# Reading an antibody interface on a cyclophilin-like target

The starting design is an antibody Fv that sits across strands and loops of a cyclophilin TM1367-like domain-containing protein from Chloroflexota. Every structure and binding outcome here comes from computational prediction, and nothing has been measured.

Target sequence: MNQHKIKIKIGKIEIQGNMNGCETSIKLLDLLPIIAKVNTWGHEIYFPVGLGKEVEPNSSDIVESGSLAYWPPGDAFCIFYGKTPASTSTEIRAASPVTLLGNVLGDETVFKDVSSGEEITLERSS

Starting design: VH: QVQLVQSGSEVKKPGASVTVSCKASGYNFTDWYMHWVRQAPGQGLEWIGWISPSSGDTNYGQKFEDRVSMTRETSISTAYMELRSLRSDDTAVYYCLTVILDYDYWSTYWGQGTLVTVSS VL: DIQMTQSPSTLSASVGDRVTITCRASQTVDDQLAWYQQKPGKAPNILIYKATNLANGVPARFSGGGSGTEFTLTISGLQPDDFATYYCQQSYDLPWTFGQGTKVEIK

Structure prediction before any mutation:
């Protein structure tokens, strides 16, 4: 059983995510709930979370569809749901190294209709 | 304040190789992919490939894959593109560029361009 | 490779005109479309990213529209500084590809 579940709400979308137990994930969980406006980058949405860029990352350029990640340059939480402008034919890639935080539970392609400026809520699952 | 400064123009003979350098300043060099694009005289723009400065991973356009090598030296924030087995139709201005994402907006920065002339 | 086709190739206009340049992709590129302005002897400058977003420092007379396979760049109230060549570029799939360019000339 996964230790840390979150609920992601944006527009009509409500979907759960699973957070791993890394230091960055735990710090982010302590900040929930978070309400922010999203931006998009290909099949990625991201929004600022206020963790501070001093968090020690477990960096990766490569992610999977459904990955949840922390992106230090934007101090942002990222949700990947497909290819980005940096992706190759075989890899989904972040704009720069990210810390992997977990994954969406369910069909991440529900985010395909999300536009920049929409309001997202990130909260702990009860 | 973000700046990409490229090496000077080159004149080469067919069959030779050229290396163009791109020195970055004003941002964290390892955070952002470096792309290379060229423009033949009087023509449009053609993407060559990218390098991740953090990992050294590369991806090249199929047209260039067997003739191009991209590298970087992180200690001096410099990217390099080598093009081998030059032909006359490789004559172009070669640009490095990077896309820096801010939450509020994206910024694209280009080097000043390096003219490579291949003539017999 | 995704082909990007611009129209027109050349456009003659006067200061104050409203001009529209069209870019068509051979398959969907969603909103992953940028517009660049290039003047002779200079590197391109970004105008629009993500189809409709104005890049920092770009005058409000520039606007982008469209999604999927058909995109537009509109200049409302053409200024002398706007006589240049314009390129669209998709970042949906590698290789990144550019339109062939549209030269905007003074009438």
């Amino acid at each position: 059983m996964n230790q840390h579940k979150i609920k992601i709400k944006i527009g009509k979308i409500e979907i759960q995510g699973n957070m791993n137990g890394c230091e960055t994930s735990i710090k982010l969980l302590d900040l929930l709930p978070i309400i922010a406006k999203v931006n998009t980058w290909g099949h990625e949405i991201y929004f600022p979370v206020g963790l501070g860029k001093e968090v020690e990352p477990n960096s990766s350029d490569i992610v999977e569809s459904g990955s949840l990640a922390y992106w230090p340059p934007g101090d942002a939480f990222c949700i990947f749901y497909g290819k980005t402008p940096a992706s190759t034919s075989t890899e989904i890639r972040a704009a720069s190294p990210v810390t992997l935080l977990g994954n969406v539970l369910g069909d991440e392609t529900v985010f395909k209709d999300v536009s920049s400026g929409e309001e997202i809520t990130l909260e702990r699952s009860s | 304040q973000v700046q990409l400064v490229q090496s000077g123009s080159e004149v080469k003979k067919p069959g030779a190789s050229v290396t163009v350098s791109c020195k970055a300043s004003g941002y964290n060099f390892t955070d952002w992919y470096m792309h290379w694009v060229r423009q033949a005289p009087g023509q449009g723009l053609e993407w060559i490939g990218w390098i991740s400065p953090s990992s050294g991973d590369t991806n090249y356009g199929q047209k260039f894959e067997d003739r191009v090598s991209m590298t970087r030296e992180t200690s001096i924030s410099t990217a390099y593109m080598e093009l081998r087995s030059l032909r006359s139709d490789d004559t172009a201005v070669y640009y490095c560029l990077t896309v820096i994402l801010d939450y509020d907006y994206w910024s694209t920065y280009w080097g000043q361009g390096t003219l490579v002339t291949v003539s017999s | 490779d995704i082909q990007m086709t611009q129209s027109p190739s050349t456009l003659s206009a006067s200061v104050g005109d409203r001009v529209t340049i069209t870019c068509r992709a051979s398959q969907t590129v969603d909103d992953q479309l940028a517009w660049y302005q290039q003047k002779p002897g200079k590197a391109p400058n970004i105008l629009i990213y993500k189809a409709t977003n104005l890049a920092n420092g770009v005058p409000a007379r520039f606007s982008g529209g469209g999604s999927g396979t058909e995109f537009t760049l509109t200049i409302s109230g053409l200024q002398p500084d706007d006589f240049a060549t314009y390129y669209c570029q998709q970042s949906y799939d590698l290789p990144w590809t550019f339109g062939q360019g549209t030269k905007v000339e003074i009438k």

Numbering runs sequentially along each chain, without an antibody numbering scheme. Heavy-chain CDR-H3 lays L101, Y103 and W106 over an aromatic patch formed by target W41, Y46 and W71, with heavy-chain W32 at its edge. Heavy-chain Y33 and CDR-H2 face a charged pair, target D61 and R93.

Light-chain D30 hydrogen-bonds to target H43, and light-chain K50 to target N39, T40 and S116. CDR-L3 meets the target loop carrying P85 and T88. Each round mutates the current lead, which is initially this design, and mutations carry forward only when the variant ranks better.

## Round 1: light-chain D to N at position 30

Light-chain D30 hydrogen-bonds to target H43. The predicted verdict on asparagine is that it destabilizes binding.

The hydrogen bond survives, so the contacts alone do not explain the loss. The two side chains have nearly the same shape, which suggests that negative charge is useful beside this histidine.

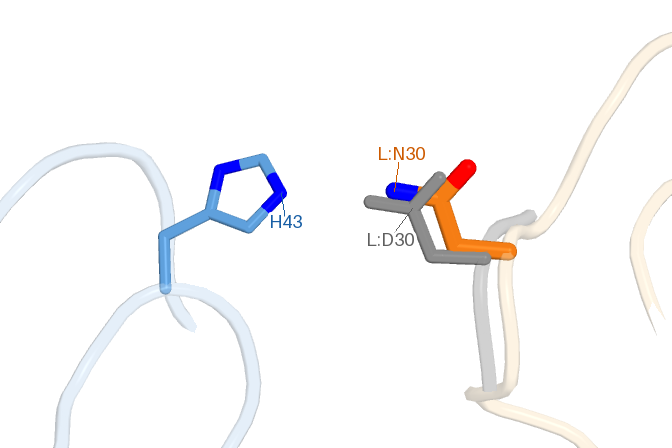
Light-chain D to N at position 30, with the old side chain gray, the new one orange and target H43 blue. Each close-up shows one of several predicted models, with close polar atoms joined by dashes; the text counts only contacts that most of the models share.

## Round 2: heavy-chain D to P at position 104 and W to F at position 106; light-chain Q to L at position 32

Heavy-chain D104 has no lasting contact, heavy-chain W106 rests on target W41 and hydrogen-bonds to target Y46, and light-chain Q32 lies against target G42. So here's the deal with this variant: it is predicted to bind far worse.

The proline grazes target N39, the phenylalanine keeps only target W41, and the leucine meets target G42 and P85. Heavy-chain Y103 and light-chain K50 both lose hydrogen bonds to target N39. These polar losses may be responsible, but no single mutation can be blamed.

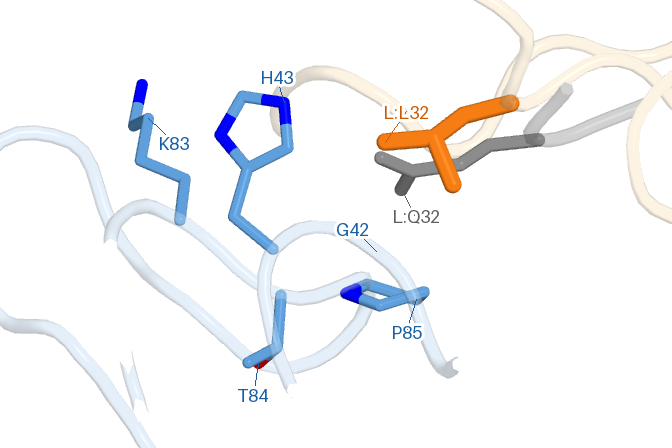
Light-chain Q to L at position 32, with target G42, H43 and P85.

## Round 3: heavy-chain D to V at position 57

Heavy-chain D57 forms a salt bridge with target R93 while sitting near the like charge of target D61. Honestly, the valine mutant looks like a step backward in the prediction.

Valine only brushes the arginine. The salt bridge is probably worth more than any relief from repulsion.

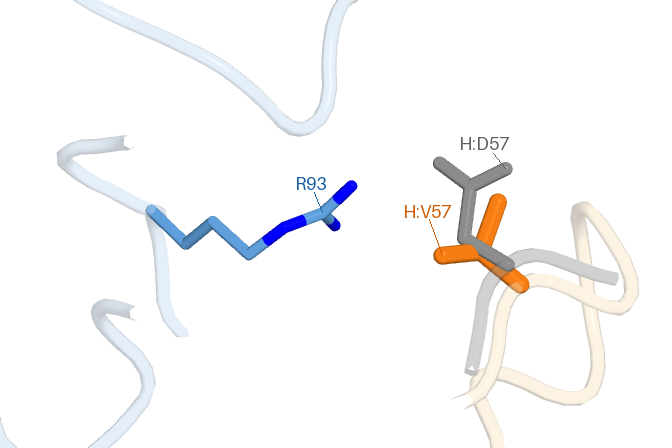
Heavy-chain D to V at position 57, with target R93.

## Round 4: heavy-chain D to P at position 104; light-chain Q to L at position 32 and Y to F at position 92

Heavy-chain D104 has no regular partner, light-chain Q32 contacts target G42, and light-chain Y92 skims target H43. Here's what this combination does: it sharply lowers predicted affinity.

The proline finds no steady partner, the leucine shifts to target P85, and the phenylalanine grazes target T84 and P85. Heavy-chain L101 leaves target W41, and heavy-chain Y103 loses hydrogen bonds to target K37 and N39. As in round 2, which shares the proline and leucine, CDR-H3 seems to sit less securely.

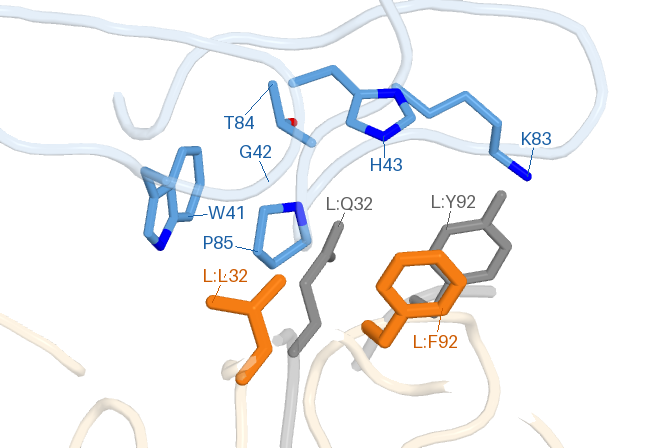
Light-chain Q to L at position 32 and Y to F at position 92, with target G42, H43, T84 and P85.

## Round 5: heavy-chain S to D at position 55

Heavy-chain S55 hydrogen-bonds to target D61. The computed verdict on aspartate is that it weakens binding.

It gains a salt bridge to target R93 but puts negative charge beside target D61. Heavy-chain D57 also loses its close fit against the arginine, and light-chain D30 its bond to target H43. These costs apparently outweigh the new ion pair.

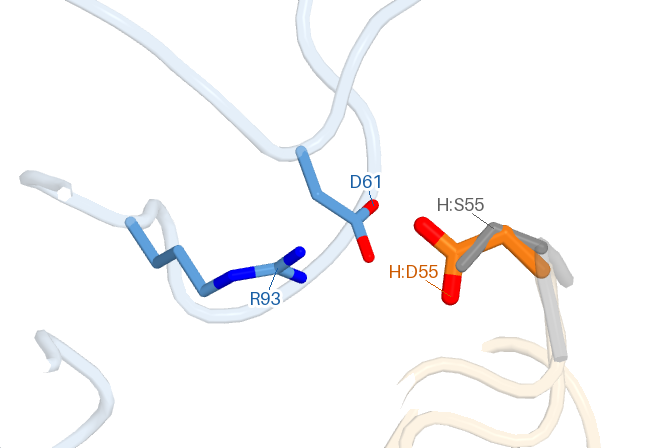
Heavy-chain S to D at position 55, with target D61 and R93.

## Round 6: heavy-chain Y to L at position 33; light-chain D to F at position 31 and S to R at position 91

Heavy-chain Y33 touches target A86 and hydrogen-bonds to target R93. Light-chain D31 grazes target T40, and light-chain S91 rests against target P85. The story with this variant is that it is predicted to bind far worse.

No reliable binding pose emerges, so there are no new contacts to read. Losing the tyrosine hydroxyl or crowding an arginine into a serine's space could each contribute.

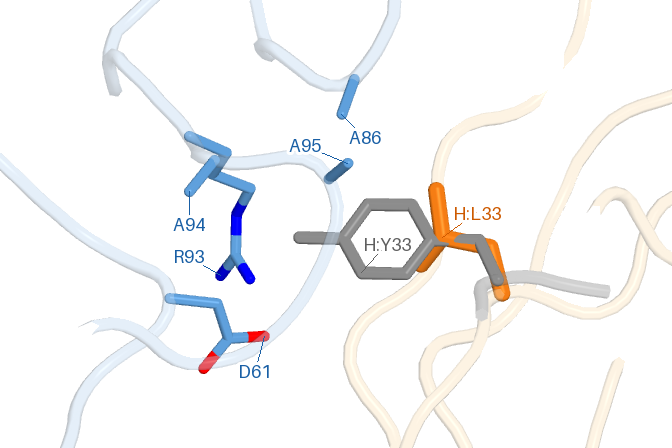
Heavy-chain Y to L at position 33, with target D61, A86 and R93.

## Round 7: heavy-chain N to D at position 59

Heavy-chain N59 lies against target T88. Frankly, the modelled aspartate mutant looks like a large step backward.

The same contact remains, leaving the drop unexplained. One possibility is that a charge is costly to shield from water here, especially near heavy-chain D57.

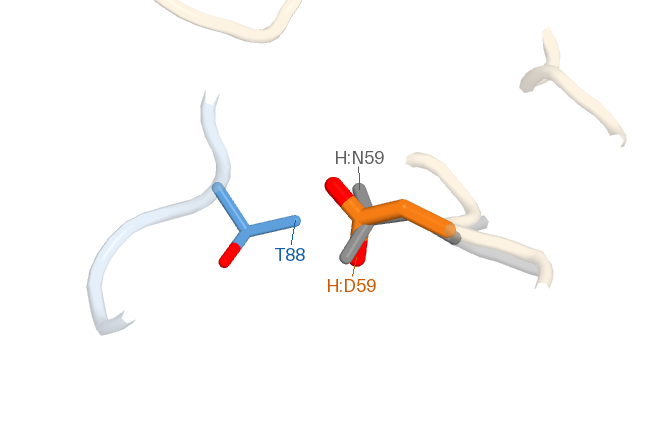
Heavy-chain N to D at position 59, with target T88.

## Round 8: heavy-chain S to D at position 52; light-chain S to N at position 91 and W to Y at position 96

Heavy-chain S52 hydrogen-bonds to target D61. Light-chain S91 touches target P85, whose backbone accepts a hydrogen bond from light-chain W96. Together, these mutations greatly lower expected affinity.

The antibody can no longer be placed with confidence. An acid facing target D61 is a plausible cause, though the light-chain mutations cannot be cleared.

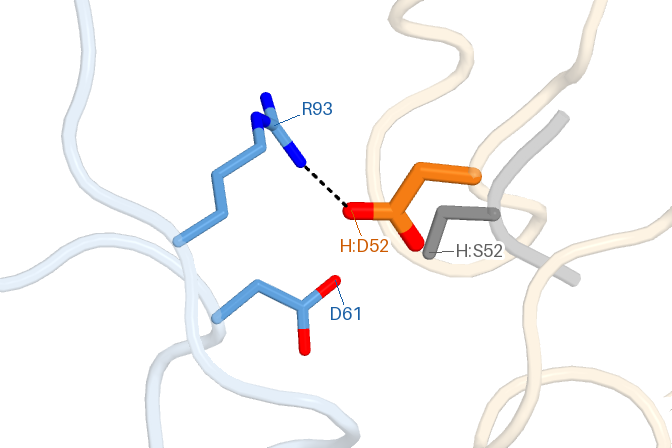
Heavy-chain S to D at position 52, with target D61 and R93.

## Round 9: heavy-chain W to F at position 32 and W to E at position 106; light-chain Q to D at position 32

Heavy-chain W32 covers target W71 and P73, heavy-chain W106 engages target W41 and Y46, and light-chain Q32 meets target G42. The predicted verdict is roughly neutral for binding.

The phenylalanine keeps target W71, while both new acids make only glancing contact. Hydrogen bonds appear from heavy-chain Y33 to target D61 and from the heavy-chain D102 backbone to target Y46, as heavy-chain S55 loses its own. Gains and losses may be cancelling.

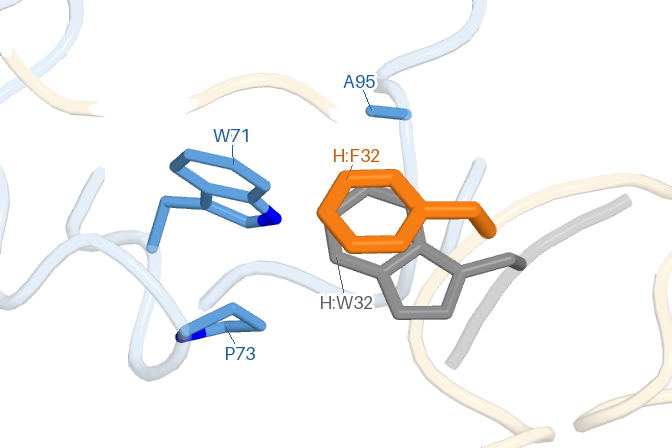
Heavy-chain W to F at position 32, with target W71, P73 and A95.

## Round 10: heavy-chain W to F at position 32

Heavy-chain W32, which leans on target W71 and P73, now changes alone. Honestly, this mutant looks like an improvement in the prediction, and it becomes the current lead.

Phenylalanine keeps target W71 and releases target P73. Neighbouring heavy-chain Y33 now nestles against target D61 and hydrogen-bonds to it, while heavy-chain S55 loses that bond and light-chain S91 leaves target P85. The smaller ring may help by letting its neighbour settle.

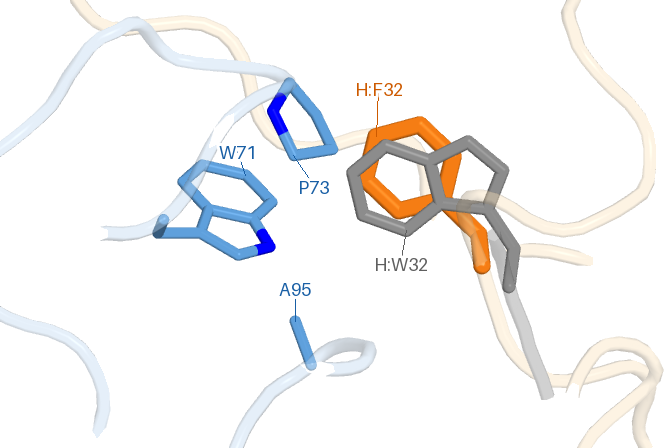
The single mutation of heavy-chain W to F at position 32, with target W71, P73 and A95.

## Round 11: light-chain D to K at position 30

Light-chain D30 still hydrogen-bonds to target H43. Here's the deal with the lysine variant: it is expected to bind far worse.

Lysine bonds to the backbone of target K112 instead, and light-chain Y92 trades target K83 for target H43. Removing the charge hurts in round 1 and reversing it hurts more, suggesting a preference for an acid.

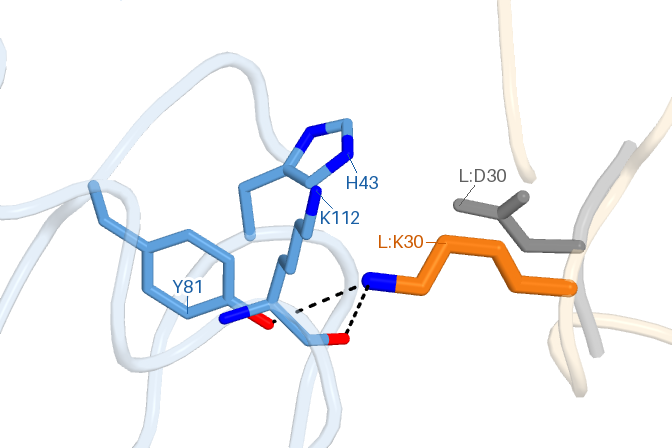
Light-chain D to K at position 30, with target H43, Y81 and K112.

## Round 12: heavy-chain W to Y at position 50

Heavy-chain W50 lies against target R93. Here's what tyrosine does: it leaves predicted affinity about unchanged, so the current lead stands.

The new ring touches target A86 and hydrogen-bonds to its backbone, while heavy-chain N59 and light-chain L94 lose target T88. This looks like an even exchange.

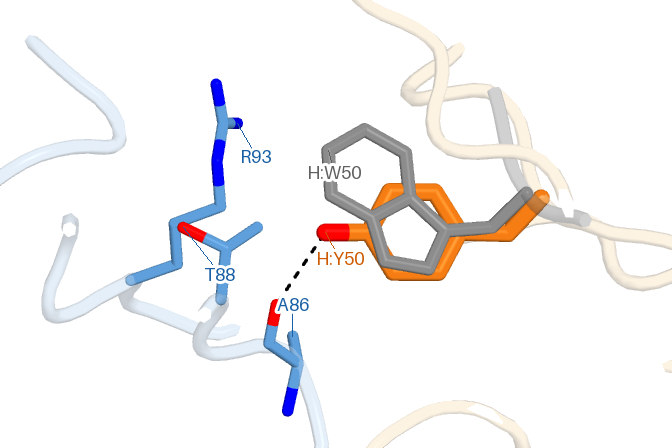
Heavy-chain W to Y at position 50, with target A86, T88 and R93.

## Round 13: heavy-chain W to L at position 50

The same tryptophan beside target R93 now becomes leucine. The computed verdict is that this strongly destabilizes binding.

There is no trustworthy pose to inspect. Since tyrosine is tolerated, the position probably needs a broad aromatic face, either to meet the target or to support the antibody's own loops.

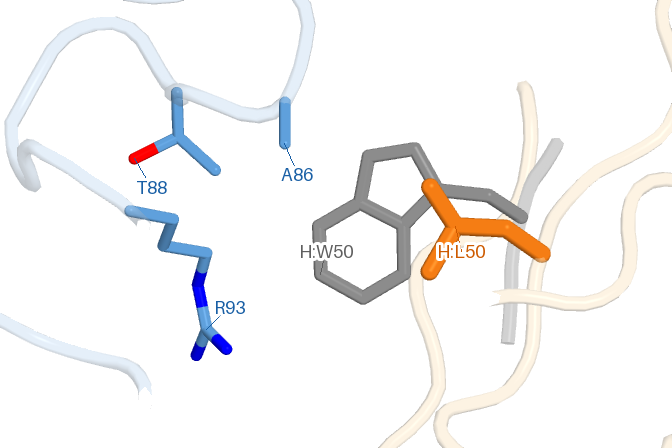
Heavy-chain W to L at position 50, with target A86, T88 and R93.

## Round 14: heavy-chain S to Y at position 54

In the current lead, heavy-chain S54 rests against target P97. The upshot for the tyrosine variant is that it is predicted to bind worse.

Tyrosine keeps that contact and bonds to the backbone of target S59. However, heavy-chain Y33 exchanges its hydrogen bonds to target D61 and R93 for the backbone of target A94. The added bulk may shift a more valuable neighbour, outweighing gains elsewhere.

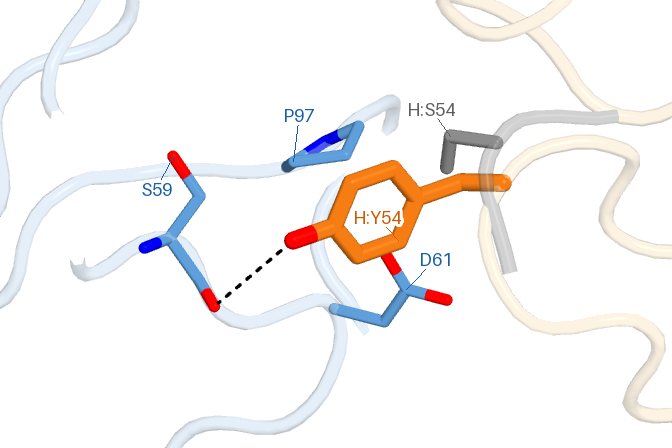
Heavy-chain S to Y at position 54, with target S59, D61 and P97.

## Round 15: heavy-chain D to Q at position 57

Heavy-chain D57 still pairs with target R93, close to target D61. The glutamine mutant, as modelled, looks like a step backward.

It hydrogen-bonds to the arginine but cannot form a salt bridge. With valine also falling short, the charge itself seems to matter.

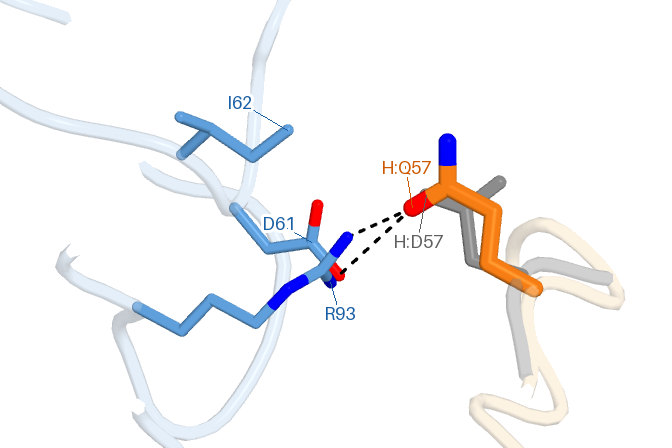
Heavy-chain D to Q at position 57, with target D61, I62 and R93.

## Round 16: heavy-chain S to A at position 52

Heavy-chain S52 offers its hydroxyl to target D61. Alanine keeps predicted affinity about the same and is not carried forward.

It only grazes the aspartate, so the hydrogen bond appears dispensable, perhaps because heavy-chain Y33 also serves that partner.

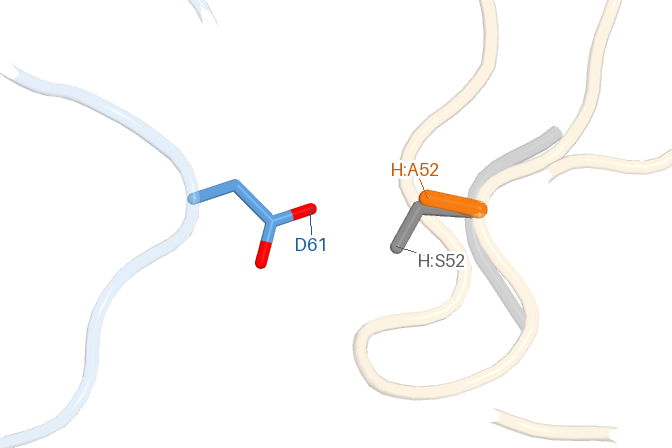
Heavy-chain S to A at position 52, with target D61.

## Round 17: heavy-chain D to P at position 104 and W to F at position 106; light-chain L to A at position 94

Heavy-chain D104 lacks a steady partner, heavy-chain W106 engages target W41 and Y46, and light-chain L94 touches target T88. The predicted verdict is stabilizing for binding, and this variant becomes the current lead.

The proline backbone hydrogen-bonds to target N39. Phenylalanine keeps target W41 but loses the bond to target Y46, against which heavy-chain L101 and Y103 now settle. Alanine releases target T88, heavy-chain W50 takes it up, and light-chain W96 loses its bond to target P85.

Proline may stiffen CDR-H3 while the smaller side chains allow a closer fit, but none is tested alone. Round 2 includes both heavy-chain mutations, casting suspicion on its light-chain leucine at position 32, although the designs differ elsewhere too.

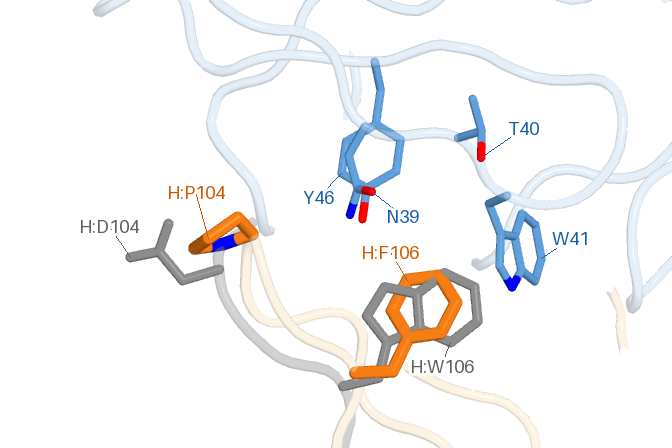
Heavy-chain W to F at position 106 and D to P at position 104, with target N39, T40, W41 and Y46.

## The final design

The best design overall comes from round 17: VH: QVQLVQSGSEVKKPGASVTVSCKASGYNFTDFYMHWVRQAPGQGLEWIGWISPSSGDTNYGQKFEDRVSMTRETSISTAYMELRSLRSDDTAVYYCLTVILDYPYFSTYWGQGTLVTVSS VL: DIQMTQSPSTLSASVGDRVTITCRASQTVDDQLAWYQQKPGKAPNILIYKATNLANGVPARFSGGGSGTEFTLTISGLQPDDFATYYCQQSYDAPWTFGQGTKVEIK

It carries heavy-chain W to F at position 32, D to P at position 104 and W to F at position 106, plus light-chain L to A at position 94. It is predicted to bind far better than the start, and its interface is modelled with confidence.

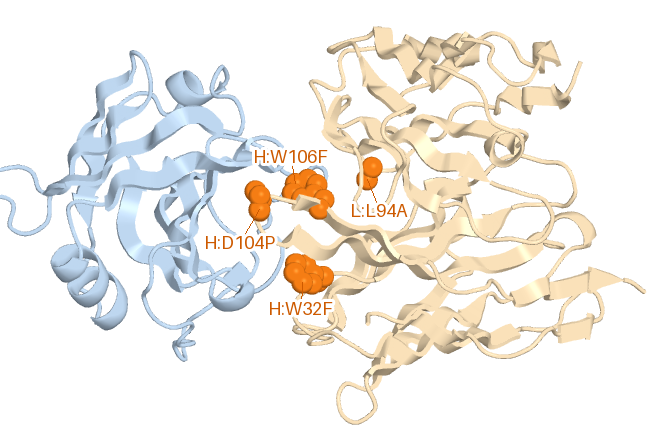
The final complex, with the target pale blue, the binder pale orange and side chains that differ from the start as orange spheres.

## What this target wants from a binder

The predictions favor hydrophobic cover over target W41, Y46 and W71, supplied by heavy-chain F32, L101, Y103 and F106. Phenylalanine at heavy-chain position 32 is the only individually isolated gain. Heavy-chain P104 and F106 and light-chain A94 are supported as a set.

Around target D61 and R93, they favor an acid at heavy-chain position 57, an aromatic ring at 50, and small uncharged side chains at 52, 54 and 55, with heavy-chain Y33 reaching both target residues. Beside target T88, neutral heavy-chain N59 is much preferred to aspartate. Target H43 is best matched by an acid at light-chain position 30. Light-chain K50 keeps its bonds to target N39, T40 and S116, though it is never varied.

The predictions argue against extra acids in CDR-H2, bulk at heavy-chain position 54, positive charge at light-chain position 30 and, less certainly, leucine at light-chain position 32. They favor a snug fit that preserves the existing charge pairing, since a new contact can cost more among its neighbours than it gains.